# Reading a Minibinder Interface on an Acyl-CoA Thioesterase

The target, an acyl-CoA thioesterase from Betaproteobacteria (possibly one domain of it): MIDEPPWKHSPLPPFELIRQVAPTDIDELGHVNNVVYLAWVQDVAVAHWNSLTSPTLRETLLWVALRHEIDYKAEAVLGDSVIAVTWTGAARGLRYARHTQILRQRDRGLLAEAVTDYCPVNAQSRKPMRLPNDIAAYFRKD

The binder, a minibinder of 71 residues, in its starting form: RIEVIETDGDARPLSAEVFERDGYLYADASVEDRRGEVEHNRQPLRRQADDEYTFVVPARDGDTVEFRYRR

Structure prediction before any mutation:
Amino acid sequence: MIDEPPWKHSPLPPFELIRQVAPTDIDELGHVNNVVYLAWVQDVAVAHWNSLTSPTLRETLLWVALRHEIDYKAEAVLGDSVIAVTWTGAARGLRYARHTQILRQRDRGLLAEAVTDYCPVNAQSRKPMRLPNDIAAYFRKD
Amino acid sequence: RIEVIETDGDARPLSAEVFERDGYLYADASVEDRRGEVEHNRQPLRRQADDEYTFVVPARDGDTVEFRYRR
Repeated sequence: MIDEPPWKHSPLPPFELIRQVAPTDIDELGHVNNVVYLAWVQDVAVAHWNSLTSPTLRETLLWVALRHEIDYKAEAVLGDSVIAVTWTGAARGLRYARHTQILRQRDRGLLAEAVTDYCPVNAQSRKPMRLPNDIAAYFRKD
Repeated sequence: RIEVIETDGDARPLSAEVFERDGYLYADASVEDRRGEVEHNRQPLRRQADDEYTFVVPARDGDTVEFRYRR
């Protein structure tokens, strides 16, 4: 099969964040703790959102993670850098999917992949809210 | 040619390079926040005109630097 990127149907091209493995990321077995992969998933999502939006919008529109699904494929160690690659997925009601892959920088080996379901929340009312049309367009329609 | 056109808050630009991959233009960029933390990302450029593109690079604290690239 011809390699098609997993973000083929996303309305936005992928965003990438580079992270170096820190000593505090390492567990007693000498590998990156699995919880750190989740932190990287959150980090790249925040960076992508910040690259697209104004501070004023971010004061009103917040995202709550409803569910993370993470598959761990391979280990990283001190001395590695990783690339977190993220792209937006499908919208279904008030649930918005974001996909992330964590790659080892030196060989682009897949370390982990994740899908996160987010719900938009108004920061003032603390209730779920509908997205403005220009923001909703960042996600794939059902 | 890359230039900074807007800085939001205390973000400081450190580096930016534009490259082409598979017919798309990307920026590989780093910025520093007010605490000295460096954020390094790679993102697509946004076309403004035939030879003019922009991209917004977030620092770790969420402050941003907007760049313009002209071919």

## The site

Acyl-CoA thioesterases split the thioester bond that joins an acyl chain to coenzyme A. The structures and binding effects described here are plausible, but all of them are computed and none has been measured.

The site on the target has three parts. A strand runs from F15 to R19 (F15, E16, L17, I18, R19). Beside it lie helix residues A47, N50, S51, P55 and R58, and around the edge are the loop residues W7, P13, P14 and R108.

The binder lays its strand 4 along the target strand. Binder H40 and R42 make backbone hydrogen bonds with target I18 and E16, E39 forms a salt bridge with R19, and N41 and Q43 rest against F15. From strand 6, V56 and P58 reach the helix residues. Each candidate below is compared with the running best, which at first is this starting design.

## Strand 4 and its partner, strand 6

Thinking about N41D + V56T for the binder: is it worth it? N41 lies against the target's F15 and L17, and V56 against S51. Probably not; binding is predicted to fall, and the running best stays. D41 and T56 touch the same target residues as before. A charged side chain may suit F15 and L17 poorly, though the pair was tested together.

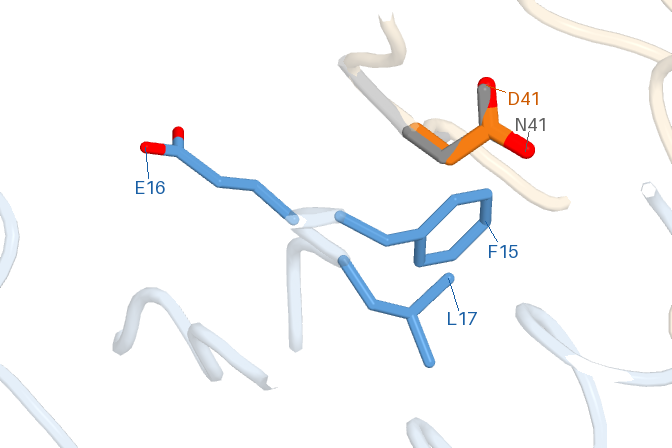
N41D in close-up, with the old side chain in gray, the new one in orange and target residues F15, E16 and L17 in blue. Dashes in these pictures mark polar contacts in a single prediction; the description keeps to bonds found in a majority of the models.

Can you tell me whether R42N + R60M improves or worsens binding to the target? R42 pairs with E16 through both backbone and salt bridge, with R108's like charge nearby; R60 sits near R19, also positive. The prediction is that it worsens binding, so the candidate is dropped. N42 keeps the backbone pairing and adds a hydrogen bond to E16, while M60 only grazes R19. The lost salt bridge may matter, but the contacts don't divide the blame.

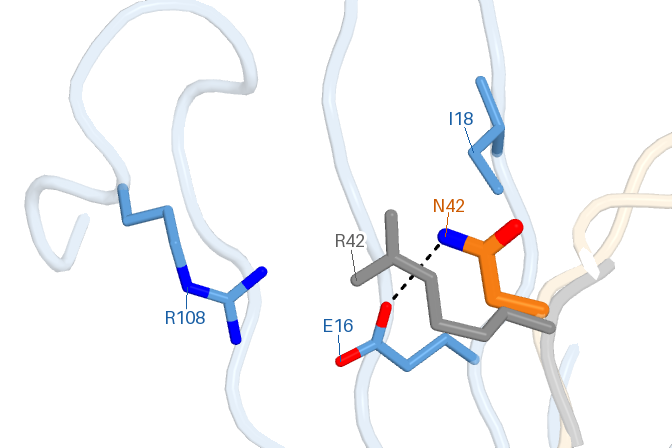
R42N in close-up, with target residues E16, I18 and R108.

Compared with the running best, does the H40Y + V56Y version bind the target better? H40 pairs with I18's backbone and covers its side chain; V56 meets S51. No, binding is predicted to decline sharply, and the design is not carried forward. Y40 keeps its contacts with I18, and Y56 spreads over S51, T53 and S54, yet N41 loses L17. Two bulky aromatics may strain the fit, but more contact with a worse result is not something the contacts explain.

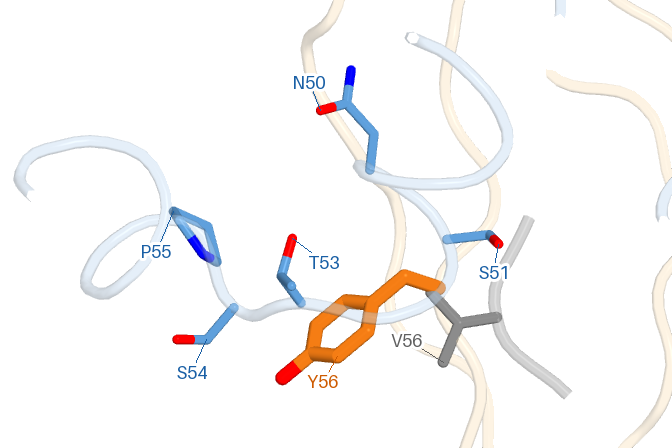
V56Y in close-up, with target residues N50, S51, T53, S54 and P55.

Give me a call on R42I + V56F: keep, cut or indifferent? R42 still holds E16 by backbone and salt bridge, and V56 still touches S51. Indifferent; predicted binding is flat, and the running best stands. I42 retains only the backbone pairing, and F56 remains on S51. Why losing the salt bridge costs nothing overall is unclear; F56 may or may not be compensating.

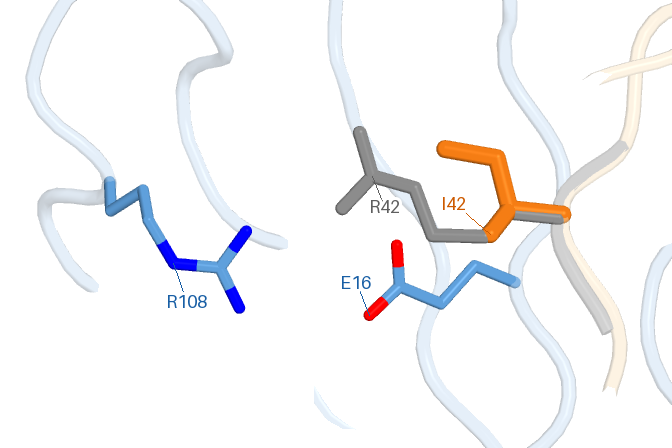
R42I in close-up, with target residues E16 and R108.

## The charged corner around R19

What does D8S + R60E do to binding? D8 just reaches the target's P55, and R60 sits near the like-charged R19. It is predicted to weaken binding, so the running best is unchanged. Neither S8 nor E60 makes a lasting contact, and E39 no longer covers L17. Opposite charge alone evidently doesn't bring E60 onto R19 in the model, and the slackened E39 may be part of the cost.

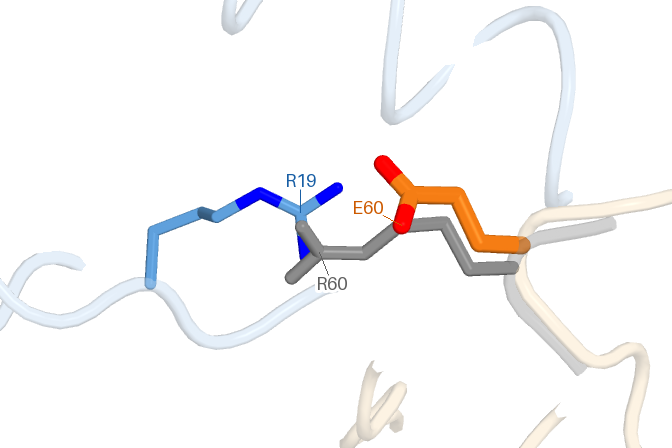
R60E in close-up, with target residue R19.

If Q43F + R60W went into the binder, would the complex with the target be more or less stable? Q43 rests on F15, while R60 stays close to R19. Much less stable, by prediction, and the candidate is set aside. The model doesn't place this complex with confidence, so there are no new contacts to interpret. Large aromatic side chains may simply be too big here, but which one does the harm is unknown.

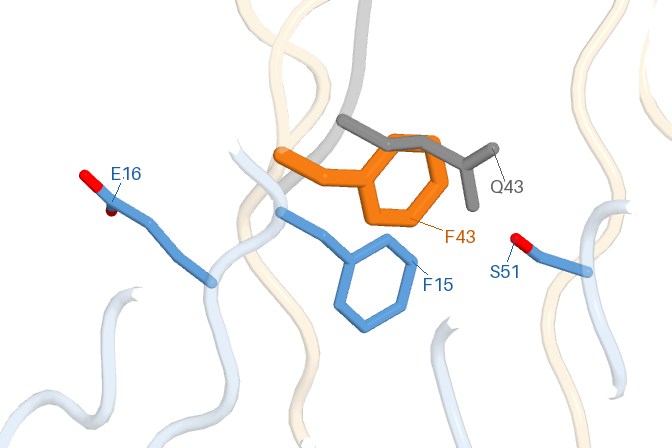
Q43F in close-up, with target residues F15, E16 and S51.

Is E39D + V56T worth considering for the binder? E39 covers L17 and forms the salt bridge with R19; V56 touches S51. Probably, yes: a gain in binding is predicted, and this version becomes the running best. D39 keeps both of E39's contacts, and T56 stays on S51, even though P58 leaves N50 and G62 loses its backbone hydrogen bond to R58. A shorter acid may meet R19 with less crowding, but the two substitutions arrive together and share the credit.

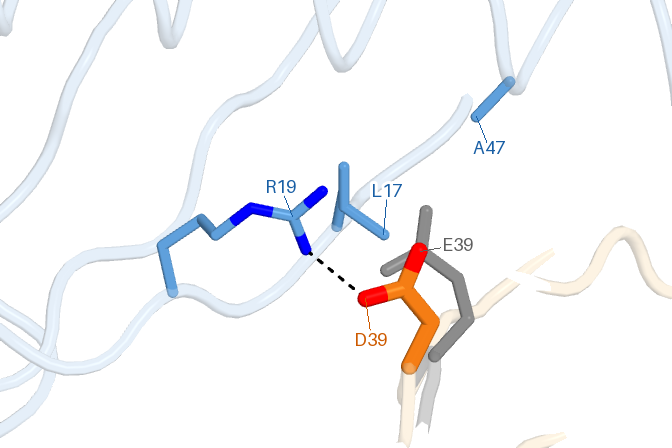
E39D in close-up, with target residues L17, R19 and A47.

Does D39E + R46I improve or worsen binding to the target? D39 holds L17 and R19, and binder R46 lies at the fringe of L52 and Y138. It worsens binding by a large predicted margin, so D39 and R46 stay. E39 makes the same two contacts, and the P58 and G62 contacts with N50 and R58 even return, while I46 touches nothing lasting. Losing R46's charge and reach may hurt, but the contacts leave the size of the fall unexplained.

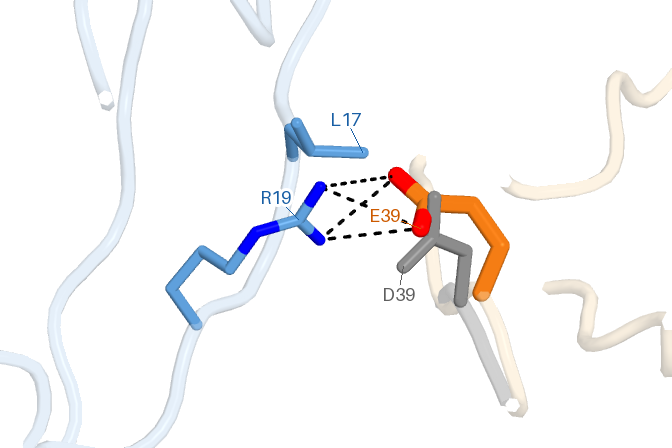
D39E in close-up, with target residues L17 and R19.

## The middle of strand 4, facing F15 and P13

Against the running best, has the H40S + N41V version improved binding to the target? H40 pairs with I18 and covers it; N41 lies on F15 and L17. Yes, binding is predicted to improve, and both substitutions are carried forward. S40 preserves the backbone pairing and the contact with I18, and V41 covers the same two residues as N41. A nonpolar side chain probably suits F15 and L17 better than a polar one, though S40 may also contribute.

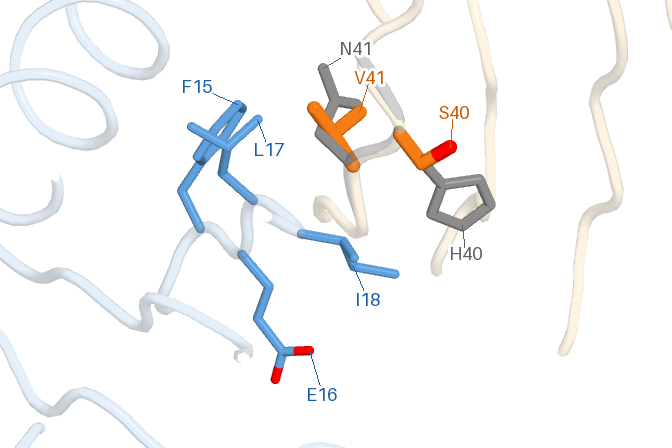
H40S and N41V in close-up, with target residues F15, E16, L17 and I18.

Q43V on its own: keep, cut or indifferent? Q43 rests against F15. Keep; binding is predicted to improve, and V43 joins the running best. V43 touches F15 as Q43 did, while R42 again comes near the like-charged R108. With only one substitution, the credit is clear: swapping a polar side chain for a compact nonpolar one probably suits the aromatic F15.

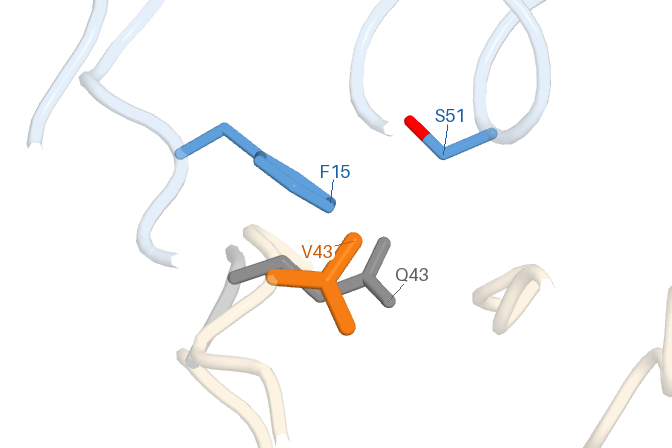
Q43V in close-up, with target residues F15 and S51.

What does P44G do to binding? The binder's P44 lies against the target's P13. Nothing notable; binding is predicted to hold steady, and P44 is retained. G44 has almost no contact with P13, so that patch of proline against proline probably adds little by itself.

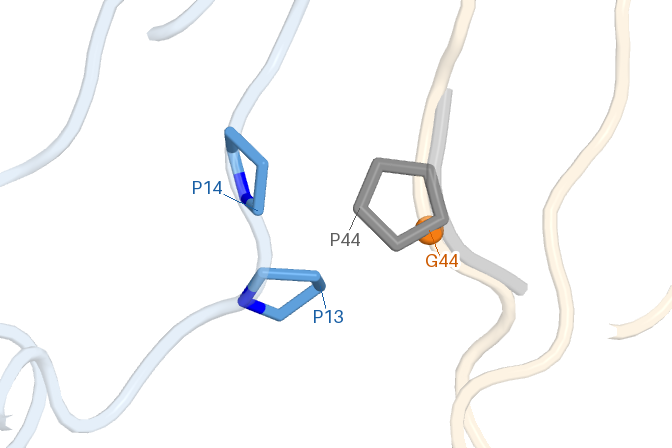
P44G in close-up, with target residues P13 and P14.

Would D8Y + R42H make the complex with the target more or less stable? D8 only just reaches P55, and R42 pairs with E16 while sitting near R108. Far less stable, by prediction, so neither is kept. Y8 now covers P55 and H42 keeps the backbone pairing, but binder Y24 lets go of P13. Histidine usually carries less positive charge than arginine, which may weaken its pull on E16; Y8's share can't be separated.

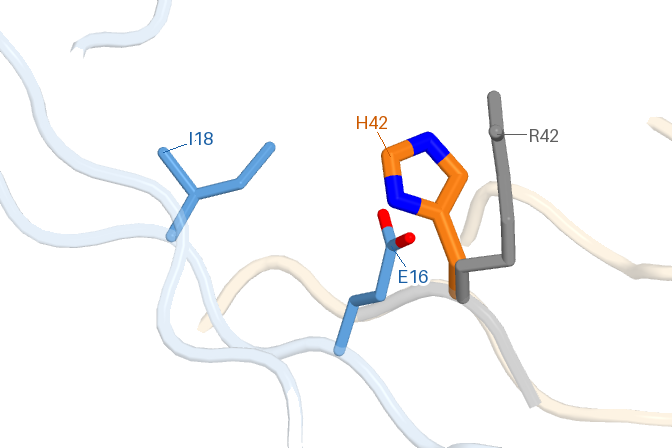
R42H in close-up, with target residues E16 and I18.

## Strand 6 and the helix residues

Thinking about R1E + T56V: worth it? R1 doesn't reach the target, and T56 touches S51. Not for binding; no real change is expected, and the running best keeps R1 and T56. E1 is equally remote, and V56 lies on S51 just as T56 did, although R46 loses a side-chain hydrogen bond to S51's backbone. Threonine and valine are close in size, which may be why they seem interchangeable here.

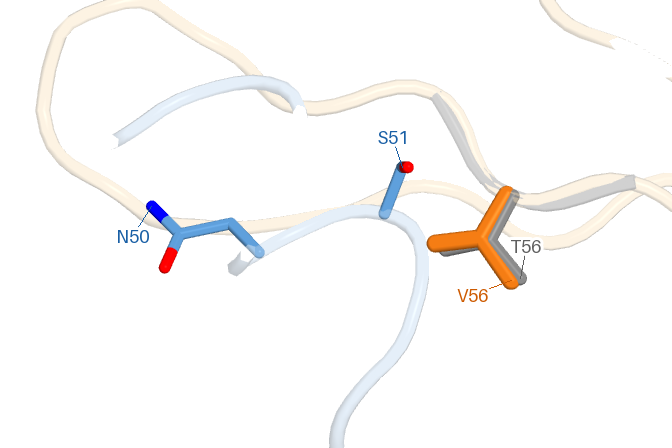
T56V in close-up, with target residues N50 and S51.

Can you say whether V41N + P58G helps or harms binding to the target? V41 lies on F15, and the binder's P58 touches F15, A47 and S51. It harms binding, with a large predicted drop, and the running best holds. N41 still meets F15, and R21 gains a salt bridge with E16, but G58 touches nothing, Y26 leaves P13 and R46 loses S51. Glycine has no side chain to fill P58's place, a likely part of the loss.

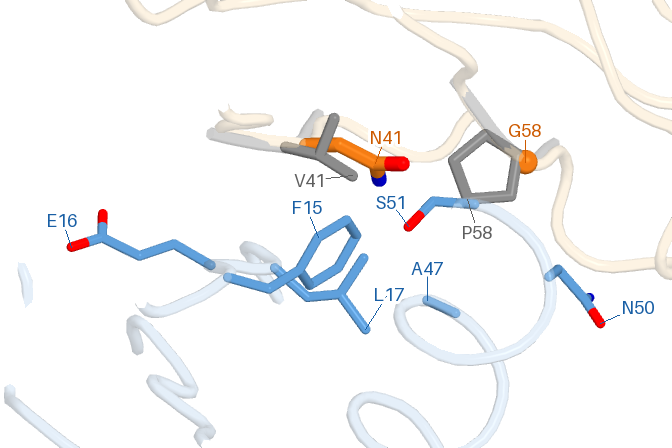
V41N and P58G in close-up, with target residues F15, E16, L17, A47, N50 and S51.

How does V41N + P58W compare with the running best: has binding to the target improved? The starting contacts are the same, V41 on F15 and P58 on F15, A47 and S51. No, binding is predicted to decline severely, and the candidate goes no further. The model again fails to settle on a trustworthy arrangement, so the contacts can't be read. Tryptophan may be too large for the space P58 occupies.

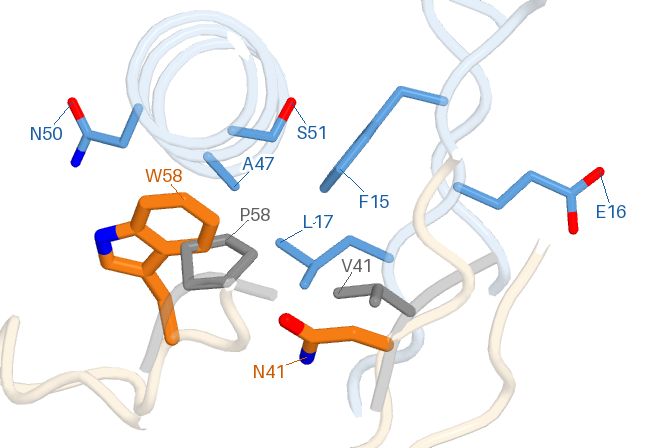
P58W and V41N in close-up, with target residues F15, E16, L17, A47, N50 and S51.

And P58V + G62Y: keep, cut or indifferent? P58 bridges F15, A47 and S51, while G62 skims N50 and R58. Cut; binding is predicted to worsen greatly. V58 touches only N50, and Y62 settles on V46. The lost contacts at position 58 probably matter, though bulky Y62 could be equally to blame.

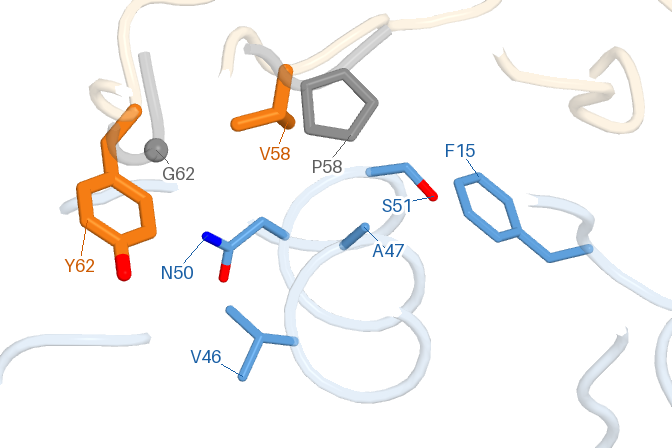
P58V and G62Y in close-up, with target residues F15, V46, A47, N50 and S51.

What effect does R42E + V43S have on binding? R42 pairs with E16 near R108, and V43 covers F15. It weakens binding greatly, by prediction, and the running best is unchanged. E42 keeps the backbone pairing and S43 stays on F15, while R21 gains a salt bridge with E16 and Y26 a hydrogen bond to P14's backbone. Those gains don't rescue it; E42 now sets negative charge against negative E16, a plausible cause.

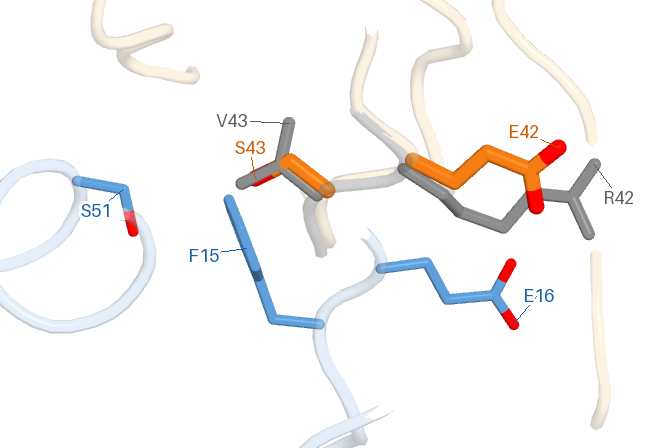
R42E and V43S in close-up, with target residues F15, E16 and S51.

## The assembled interface

The overall best carries E39D, H40S, N41V, Q43V and V56T, and is predicted to bind far better than the starting design: RIEVIETDGDARPLSAEVFERDGYLYADASVEDRRGEVDSVRVPLRRQADDEYTFTVPARDGDTVEFRYRR

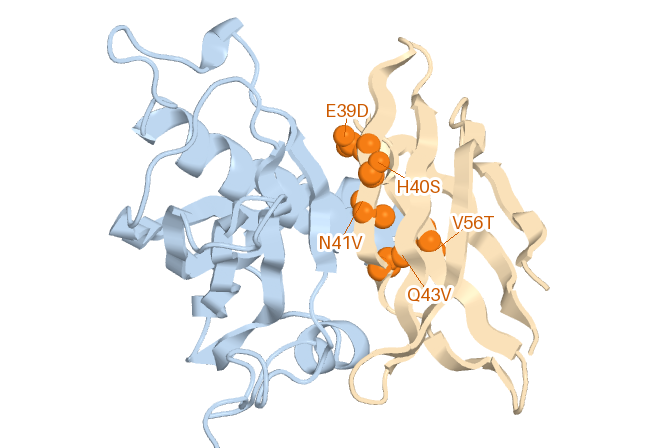
The whole final complex, with the target in pale blue, the binder in pale orange and the side chains that differ from the start as orange spheres.

## What this target wants from a binder

The predictions favor a strand laid along F15 to R19, with a compact nonpolar side chain over F15. Valine at 43 is the clearest case, since it was tested alone; phenylalanine and serine there both appeared in candidates that fell far. Valine at 41 fits the same pattern, but always changed in company.

At 39, a short acid facing R19 looks best, and at 40 a small serine beside I18, each with the doubt that comes from paired substitutions. At 42, arginine facing E16 is the safe choice: glutamate, histidine and asparagine all came with losses, while isoleucine came out level alongside V56F.

Toward the helix, proline at 58 deserves protection, because glycine, tryptophan and valine each came with a large predicted loss, though never alone. Position 56 accepts a small threonine or valine against S51, and tyrosine there is a risk. Position 44 tolerates glycine. R60 is best left in place despite its neighbor R19, as every candidate that replaced it declined. Above all, the predictions advise against acids facing E16 and against oversized aromatics in this closely fitted surface.